# Substitutions in a helical minibinder against a DUF3850 domain

The site on this DUF3850 domain-containing protein from Micromonosporaceae posed a mixed chemical problem. Its loops and strands presented aromatic and aliphatic side chains among charged groups and exposed backbone, so a binder had to cover nonpolar surface without leaving polar atoms unpaired.

Target sequence: MRNDPLVKVGDTVSLNTGDYCYGLGRLVLRVTRVDDGAQHPGIEWVHLVGVEVVGGEDQRFRSIVVRADALRRPGAVTRPARRRP

Starting 92-residue minibinder: SRVEKMLRDFAEFLEMVKEAKNLKELREAKKRIAKKLEEMNEEFIRLIAEDPEMSKEEEEDFRLFMKLQFEKFHELVAALKEKEARLEREAQ

Backbone model:
Amino acid sequence: MRNDPLVKVGDTVSLNTGDYCYGLGRLVLRVTRVDDGAQHPGIEWVHLVGVEVVGGEDQRFRSIVVRADALRRPGAVTRPARRRP
Amino acid sequence: SRVEKMLRDFAEFLEMVKEAKNLKELREAKKRIAKKLEEMNEEFIRLIAEDPEMSKEEEEDFRLFMKLQFEKFHELVAALKEKEARLEREAQ
């Protein structure tokens, strides 16, 4: 298998204090862009752009640099469901 | 330098934590620190968006900056947790 990316456009990432640069507090982000072109097994940081999710409302765009180890934690990255009504 | 400015900013944050005398003041300090951290992040993002291909030397400098930033941030978080616990005990 080729290297799978740590995060893709459309994913939701759940982060805590210390997981992202200058980041104090919990952050839930729906990823709209990943600015680090190739995600390889040795990557240490990932630059993400996305929409912050707060109680399902009041979204704003955020740009962050995230520790790759934070994205490797189980449950940190959630893939979008493909089901439709 | 960017490293020196970053270190000064974190030193100021640690002083703000030290100076809090009770939980209300600590919460206020946390809010001010959080706002400043957002500003620092915005500046950081602008700087890396201007980044074409980095030389080997530039990559090493960036790696050092990132390492120090997370180390100082870890120190700040630890200081916040310790201060909060101390002030909670004093409030009993």
């Amino acid at each position: 298998m080729r290297n799978d990316p740590l995060v893709k456009v459309g994913d939701t990432v759940s982060l805590n204090t210390g997981d992202y640069c200058y980041g104090l507090g919990r952050l839930v982000l729906r990823v709209t862009r990943v600015d680090d072109g190739a995600q390889h097994p040795g990557i240490e940081w990932v630059h993400l752009v996305g929409v912050e999710v707060v109680g399902g409302e009041d979204q704003r765009f955020r740009s962050i640099v995230v520790r790759a180890d934070a994205l490797r934690r189980p449950g940190a990255v959630t893939r979008p469901a493909r089901r439709r009504p | 330098s960017r490293v020196e400015k970053m270190l000064r900013d974190f030193a100021e944050f640690l002083e703000m934590v030290k100076e809090a005398k009770n939980l209300k003041e600590l919460r206020e300090a946390k809010k001010r620190i959080a706002k400043k951290l957002e500003e620092m992040n915005e500046e950081f993002i602008r700087l890396i968006a201007e980044d074409p291909e980095m030389s080997k030397e530039e990559e090493e400098d960036f790696r050092l900056f990132m390492k120090l930033q997370f180390e100082k941030f870890h120190e700040l978080v630890a200081a916040l947790k310790e201060k909060e616990a101390r002030l909670e005990r004093e409030a009993q």

All structures and outcomes here were computed, and no affinity was measured. A script chose the substitutions, applying each set to the running best. Target residues are identified as such, and all others belong to the binder.

## 1. E38W and Q69Y

E38 in helix 2 formed a salt bridge with target R60. Q69 in helix 3 lay against target C21 and Y22, hydrogen-bonding to the latter's backbone. With E38W and Q69Y, the modelled interaction became much weaker. The binder could not be placed reliably, perhaps because bulky rings had displaced both polar links.

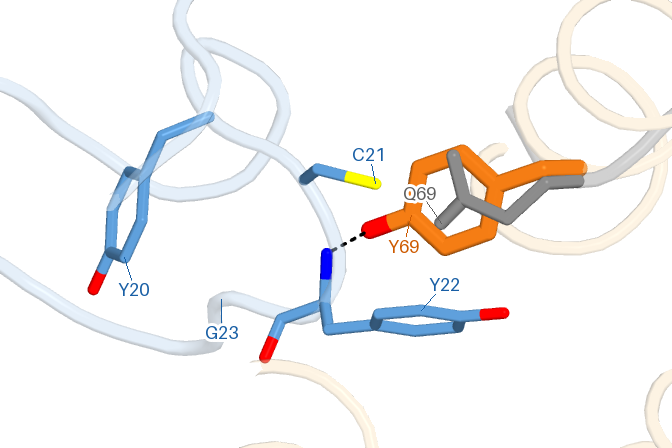
Q69Y near target Y20, C21, Y22 and G23, with the old side chain gray, the new one orange and target residues blue. These views use one predicted model apiece and draw its polar contacts as dashes; the text counts only contacts that most of the models share.

## 2. L37F and F70W

L37 in helix 2 touched target Y22 and L24, and F70 in helix 3 touched target Y20, C21, W45 and R67. L37F and F70W left the modelled interaction about the same and were not kept. F37 retained the leucine's partners, whereas W70 met target G18 and R67, and Q69 lost its hydrogen bond. The contacts did not explain why these losses were tolerated.

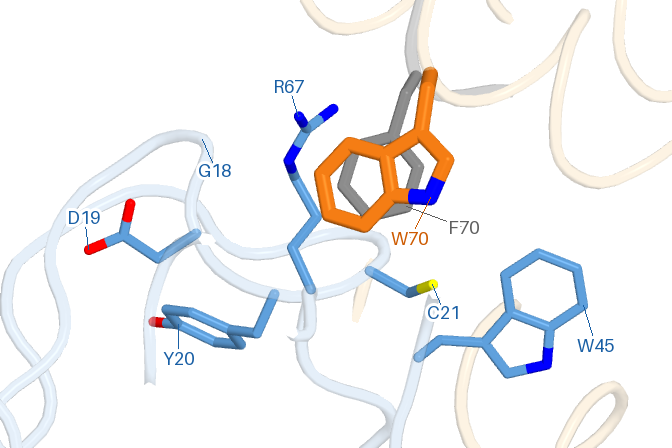
F70W beside target G18, Y20, C21, W45 and R67.

## 3. I48T and R63K

I48T replaced a helix 2 residue that grazed target V65, and R63K altered the helix 3 salt-bridge partner of target E44. The modelled interaction weakened. Neither new residue held a steady contact, suggesting that positive charge alone did not preserve the bridge, although losing the isoleucine may also have mattered.

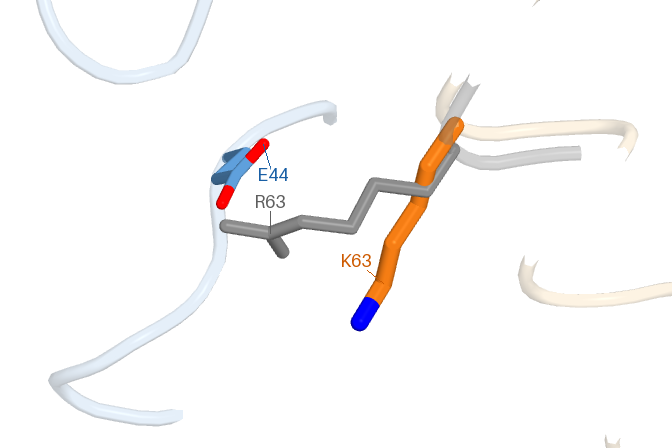
R63K and target E44.

## 4. A34I and N41Y

In helix 2, A34 just reached target L24, while N41 rested on target Y22 and hydrogen-bonded to the backbone of target S63. A34I with N41Y gave a weaker modelled interaction and no dependable binding geometry. Tyrosine probably could not reproduce the small amide's bond to the strand, though its effect was not isolated.

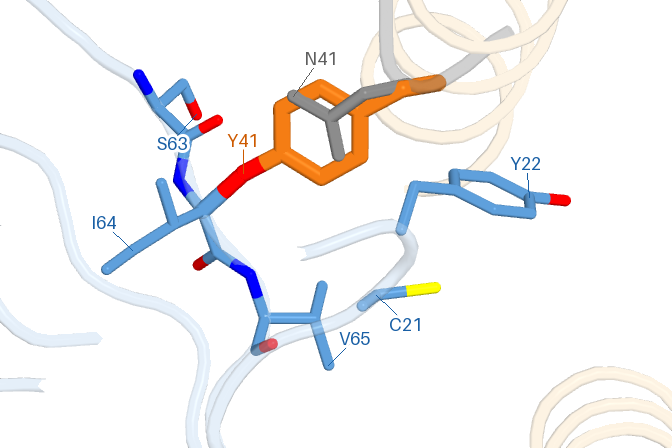
N41Y near target Y22, S63, I64 and V65.

## 5. L37M and R63A

L37M changed the leucine against target Y22 and L24, and R63A removed the arginine paired with target E44. The modelled interaction lost strength, and the binder's placement was uncertain. As in design 3, removing the salt bridge without compensation was a plausible cause.

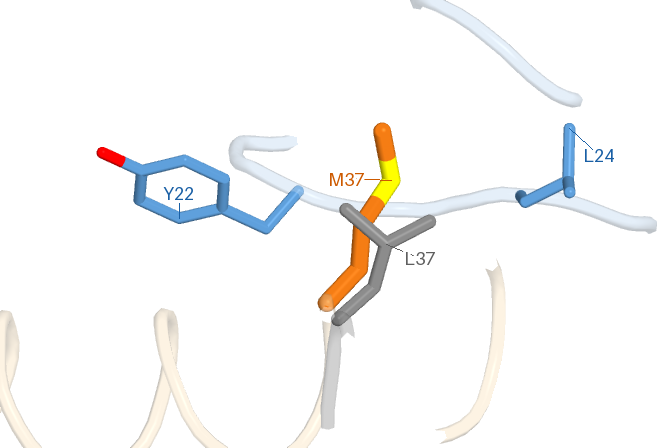
L37M beside target Y22 and L24.

## 6. D51L and F73A

D51 in helix 2 had no stable partner, whereas F73 in helix 3 covered target T17, G18, Y22, G23 and L24. D51L and F73A made the modelled interaction much stronger, and this design became the running best.

L51 only brushed target H40, and A73 lightly touched target T17, G23 and L24. Elsewhere, F62 gained target W45, H74 gained target T17, and F70 exchanged target W45 for G18. Removing the large ring may have let helix 3 settle differently, while leucine may have suited the nearby aromatic surface better than aspartate. Their contributions could not be separated.

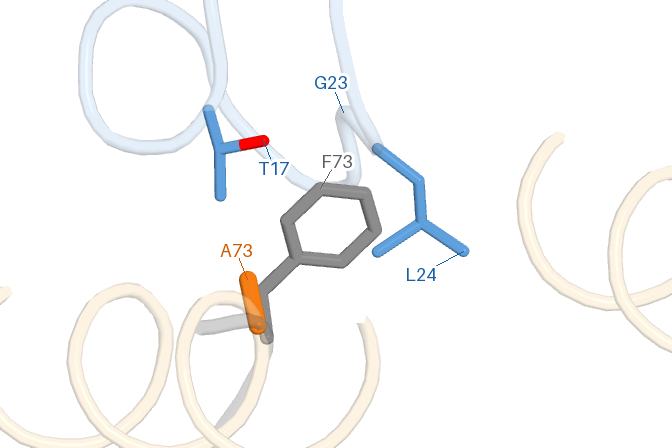
F73A near target T17, G23 and L24, with the old binder laid onto the new pose.

## 7. M40R and I45H

In helix 2, M40 contacted target Y22, and I45 contacted target H47 and S63. After M40R and I45H, the modelled interaction was far weaker. R40 still met target Y22, but H45 kept only target S63. Burying more polar groups may have outweighed the new contact of I48 with target H47 and the restored bridge from R63 to target E44.

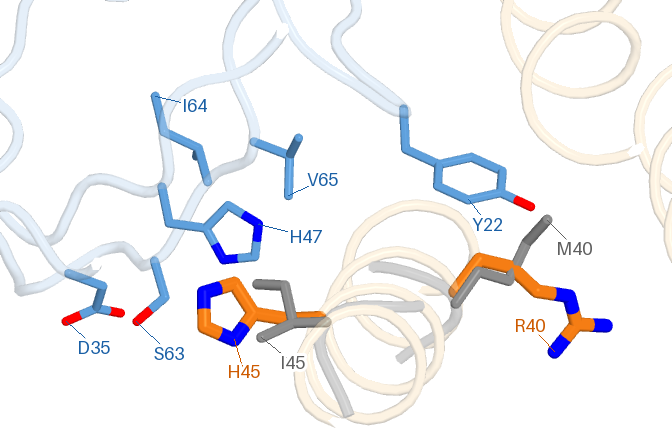
I45H and M40R near target Y22, H47, S63 and V65.

## 8. R63P and F70Y

In the running best, R63 only skimmed target G42 and I43, while F70 sat against target G18, Y20, C21 and R67. R63P with F70Y sharply weakened the modelled interaction. P63 grazed target P41 and I43, and Y70 lost target Y20 and C21. Proline probably strained helix 3, and the added hydroxyl may have displaced the ring.

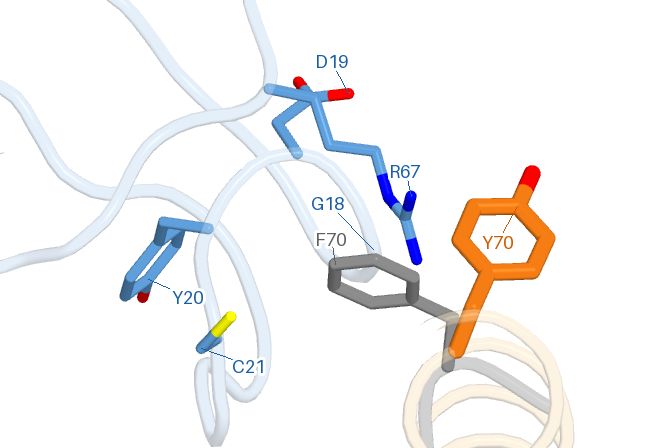
F70Y among target G18, Y20, C21 and R67.

## 9. E59K, R63V and M66Y

Along helix 3, E59 lightly touched target H40, P41 and I43, R63 skimmed target G42 and I43, and M66 met target C21. E59K, R63V and M66Y left the modelled interaction essentially unchanged and were not retained. K59 and V63 met target H40, V63 and Y66 met target I43, and L51 gained target W45. This extra packing brought no evident net benefit.

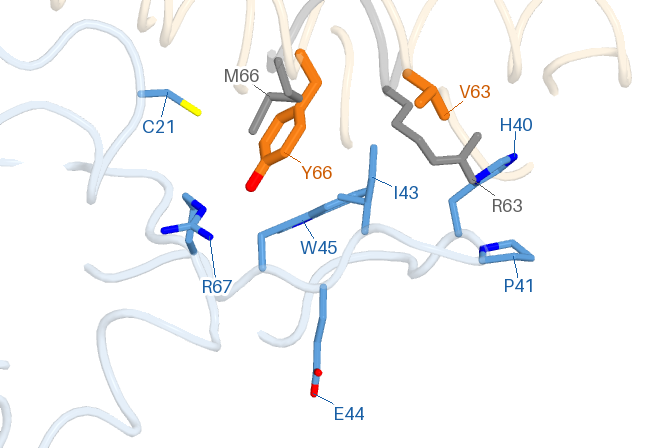
M66Y and R63V near target C21, H40, I43 and W45.

## 10. Q69W and F70D

Q69W replaced the amide bonded to the backbone of target Y22, and F70D replaced the ring against target G18, Y20, C21 and R67. A much weaker modelled interaction resulted. W69 bonded to the backbone of target G23 instead, D70 kept only target G18, and F10 in helix 1 lost target Y22. Lost aromatic packing probably contributed, despite a regained bridge from R63 to target E44.

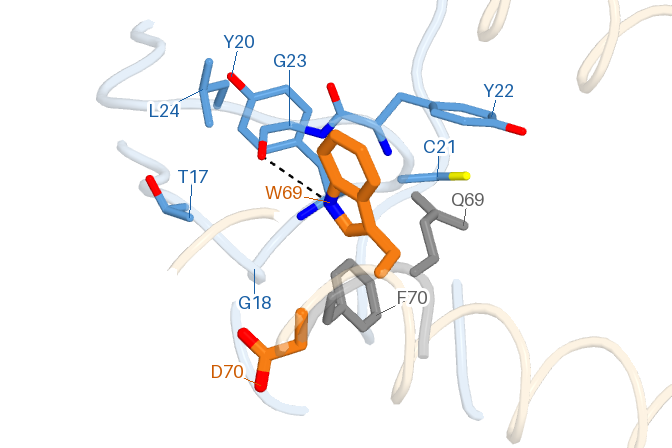
Q69W and F70D beside target G18, Y20, C21, Y22 and G23.

## 11. A73V and H74M

A73 grazed target T17, G23 and L24, and its neighbour H74 touched target T17 and G18. The modelled interaction held level with A73V and H74M, which were not kept. V73 reached target Y22 and M74 retained target T17, but L76 and V77 lost target L24, and V77 also lost target T17. Gains and losses may have cancelled.

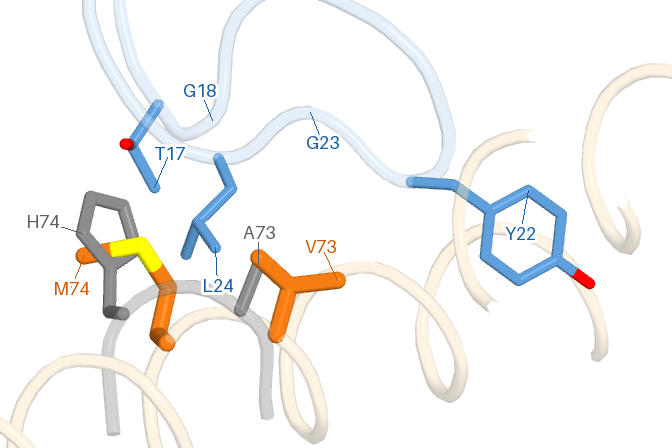
A73V and H74M near target T17, G18, Y22 and L24.

## 12. M66Y, H74R and V77E

In helix 3, M66 contacted target C21, H74 contacted target T17 and G18, and V77 contacted target T17 and L24. Together, M66Y, H74R and V77E strengthened the modelled interaction and were carried forward.

Y66 spanned target C21, I43 and W45. R74 hydrogen-bonded to the backbone of target G18, although it approached the like charge of target R67. E77 kept the valine's partners and added a hydrogen bond to target T17, while L80 gained target L24. Broader packing and new polar links probably helped, but no substitution was tested alone.

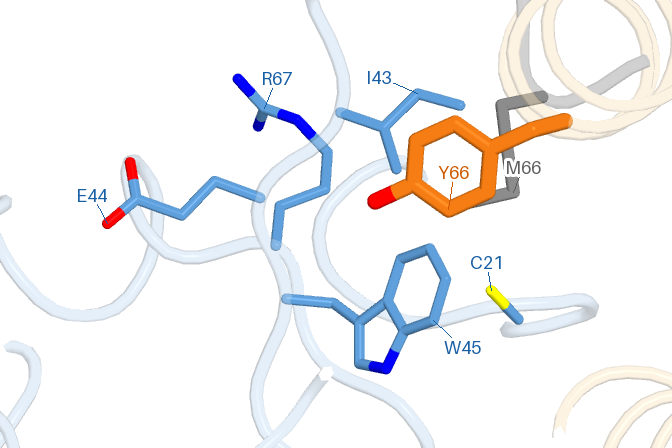
M66Y beside target C21, I43 and W45.

## 13. A11S and R63V

A11 in helix 1 made no lasting contact, while R63 now touched target I43 and hydrogen-bonded to the backbone of target P41. A11S and R63V made little difference to the modelled interaction and were not adopted. S11 remained unengaged, and V63 lay against target H40 and I43, possibly compensating for the lost bond.

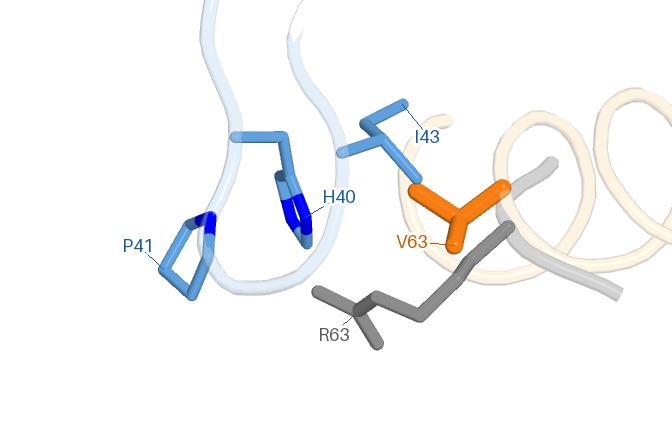
R63V near target H40, P41 and I43.

## 14. L51S, F70W and E77T

L51 touched target H40 and W45, F70 touched target G18, Y20, C21 and R67, and E77 bonded to target T17. The modelled interaction weakened greatly with L51S, F70W and E77T. S51 had no steady partner, W70 kept only target G18, and T77 merely brushed target T17 and L24. Contact thinned at every changed position, so the cost may have been shared.

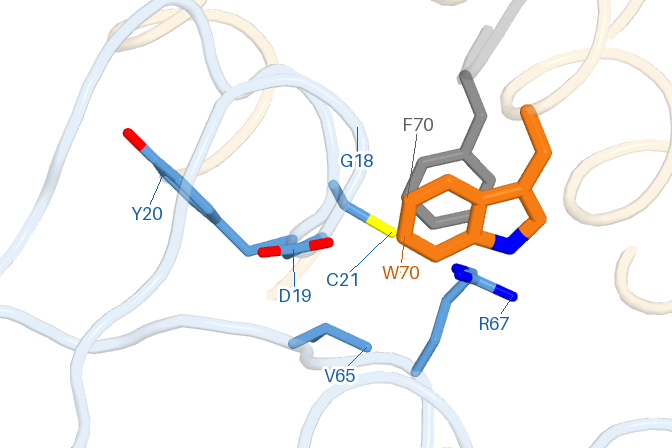
F70W among target G18, Y20, C21 and R67.

## 15. L37F and I45E

L37 rested on target Y22 and L24, and I45 on target S63. Introducing L37F and I45E weakened the modelled interaction, even though F37 added target G23 and E45 hydrogen-bonded to target H47 and S63. Stripping water from the carboxylate may have cost more than those bonds returned.

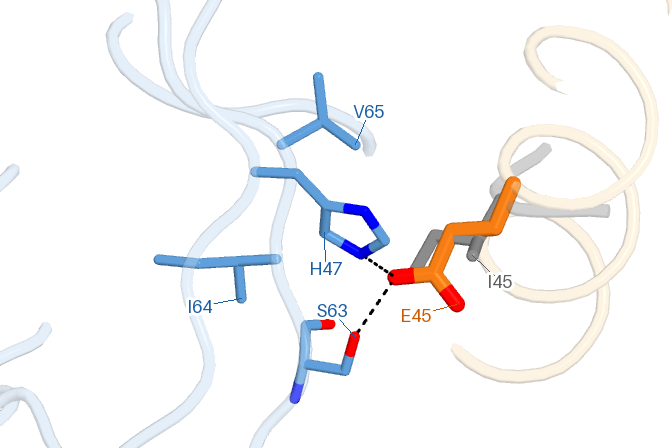
I45E beside target H47, S63, I64 and V65.

## 16. F44S, E59P and F70A

F44 in helix 2 covered target C21, Y22 and V65, E59 hydrogen-bonded to target H40, and F70 met target G18, Y20, C21 and R67. With F44S, E59P and F70A, the modelled interaction was weaker. S44 scarcely reached target Y22, P59 touched target G42, and A70 retained only target G18. Removing both rings probably left nonpolar surface poorly covered.

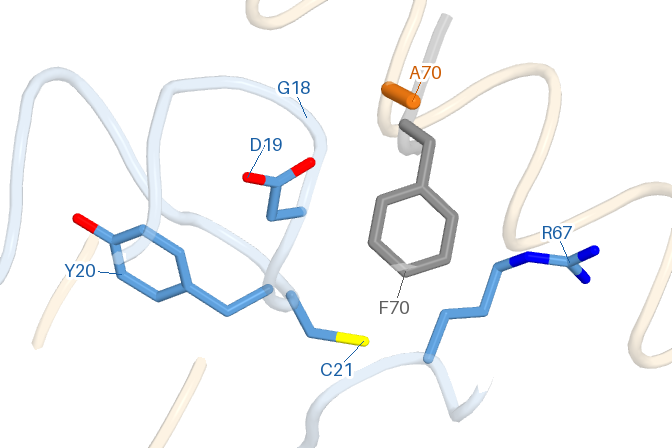
F70A near target G18, Y20, C21 and R67.

## 17. M40W, Y66F and R74M

M40 touched target Y22, Y66 spanned target C21, I43 and W45, and R74 bonded to the backbone of target G18. M40W, Y66F and R74M produced a weaker modelled interaction. W40 kept target Y22 while F10 lost it, F66 lost target I43, and M74 touched target T17 without the arginine's bond. Crowding around target Y22 and the missing hydrogen bond were both plausible causes.

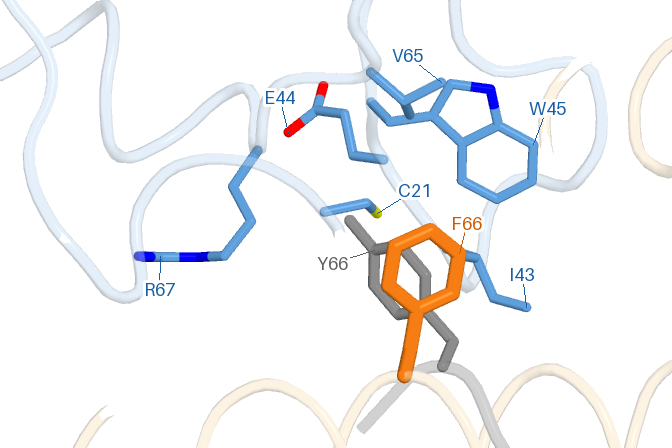
Y66F beside target C21, I43 and W45.

## 18. E59K and F65L

In helix 3, E59 touched and hydrogen-bonded to target H40, and F65 made marginal contact with target Y22. The modelled interaction grew stronger with E59K and F65L, and this design became the running best.

K59 lay against target H40 with a hydrogen bond involving backbone, while L65 remained marginal. I48 gained target V65, P52 gained target A38, and R63 gained target H40. Conversely, F44 lost target V65, Y66 lost target W45, and R63 lost its bond to target P41. A small repositioning may have helped, but E59K had also appeared in the neutral design 9 and could not take sole credit.

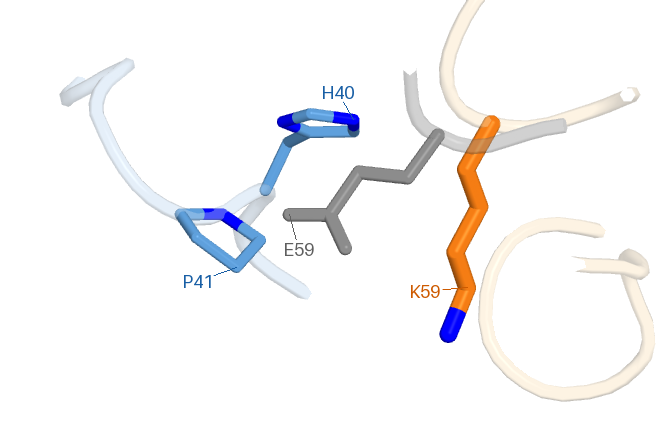
E59K near target H40 and P41.

## 19. L51W and Q69W

L51 contacted target A38 and W45, while Q69 touched target C21 and Y22 and bonded to the latter's backbone. L51W and Q69W left the modelled interaction far weaker. W51 hydrogen-bonded to target H40 and W69 to the backbone of target Y20, but F10 lost target Y22, I45 lost target V65, and P52 lost target A38. The large rings may have disturbed the surrounding fit.

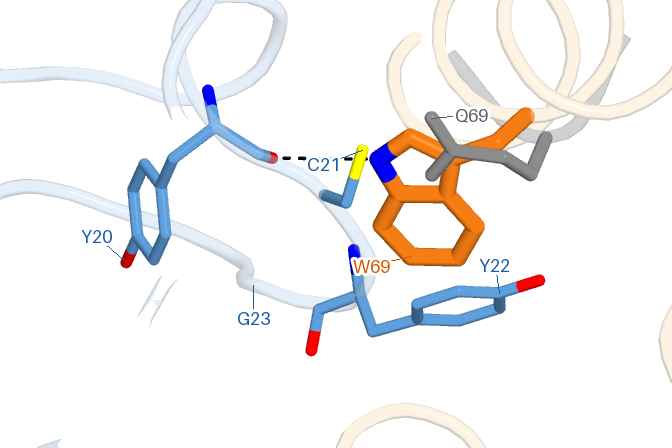
Q69W beside target Y20, C21, Y22 and G23.

## What the predictions favored

Design 18 was the best overall, with a confidently predicted interface and a much stronger modelled interaction than the start. It carried D51L, E59K, F65L, M66Y, F73A, H74R and V77E.

Final sequence: SRVEKMLRDFAEFLEMVKEAKNLKELREAKKRIAKKLEEMNEEFIRLIAELPEMSKEEKEDFRLLYKLQFEKARELEAALKEKEARLEREAQ

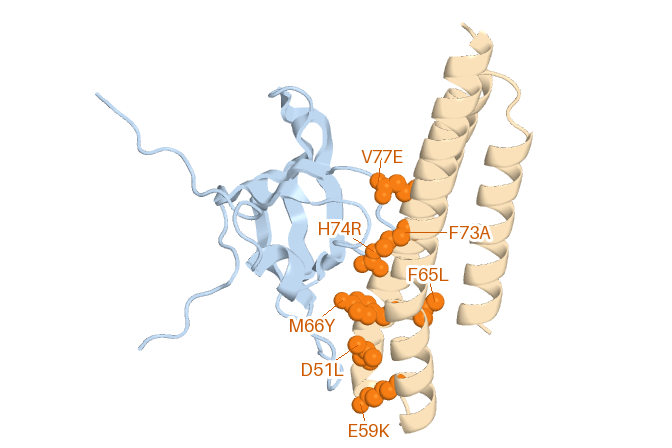
The final complex, with the target pale blue, the binder pale orange and side chains that differ from the start as orange spheres.

Because substitutions came in groups, the preferences at single positions remained inferences. The predictions favored nonpolar F10, L37, M40 and F44 around target Y22, with the amides N41 and Q69 bonding to the backbone of target S63 and Y22, respectively. Aliphatic I45, I48 and L51 covered the strand surface around target W45, H47 and V65, and E38 paired with target R60. On helix 3, the favored arrangement placed aromatic F62, Y66 and F70 around target W45, I43 and C21, K59 at target H40, and a small residue at 73. Beyond these came polar R74 and E77, the latter bonding to target T17, and leucines against target L24. Position 63 accepted valine once its salt bridge had gone.

The predictions disfavored designs with aromatic residues at binder positions 41 or 69, polar replacements at 45, proline in helix 3, or small residues in place of F44, L51 or F70. No design replacing F70 improved on the running best. Added hydrogen bonds appeared to help only where the surrounding nonpolar fit was preserved.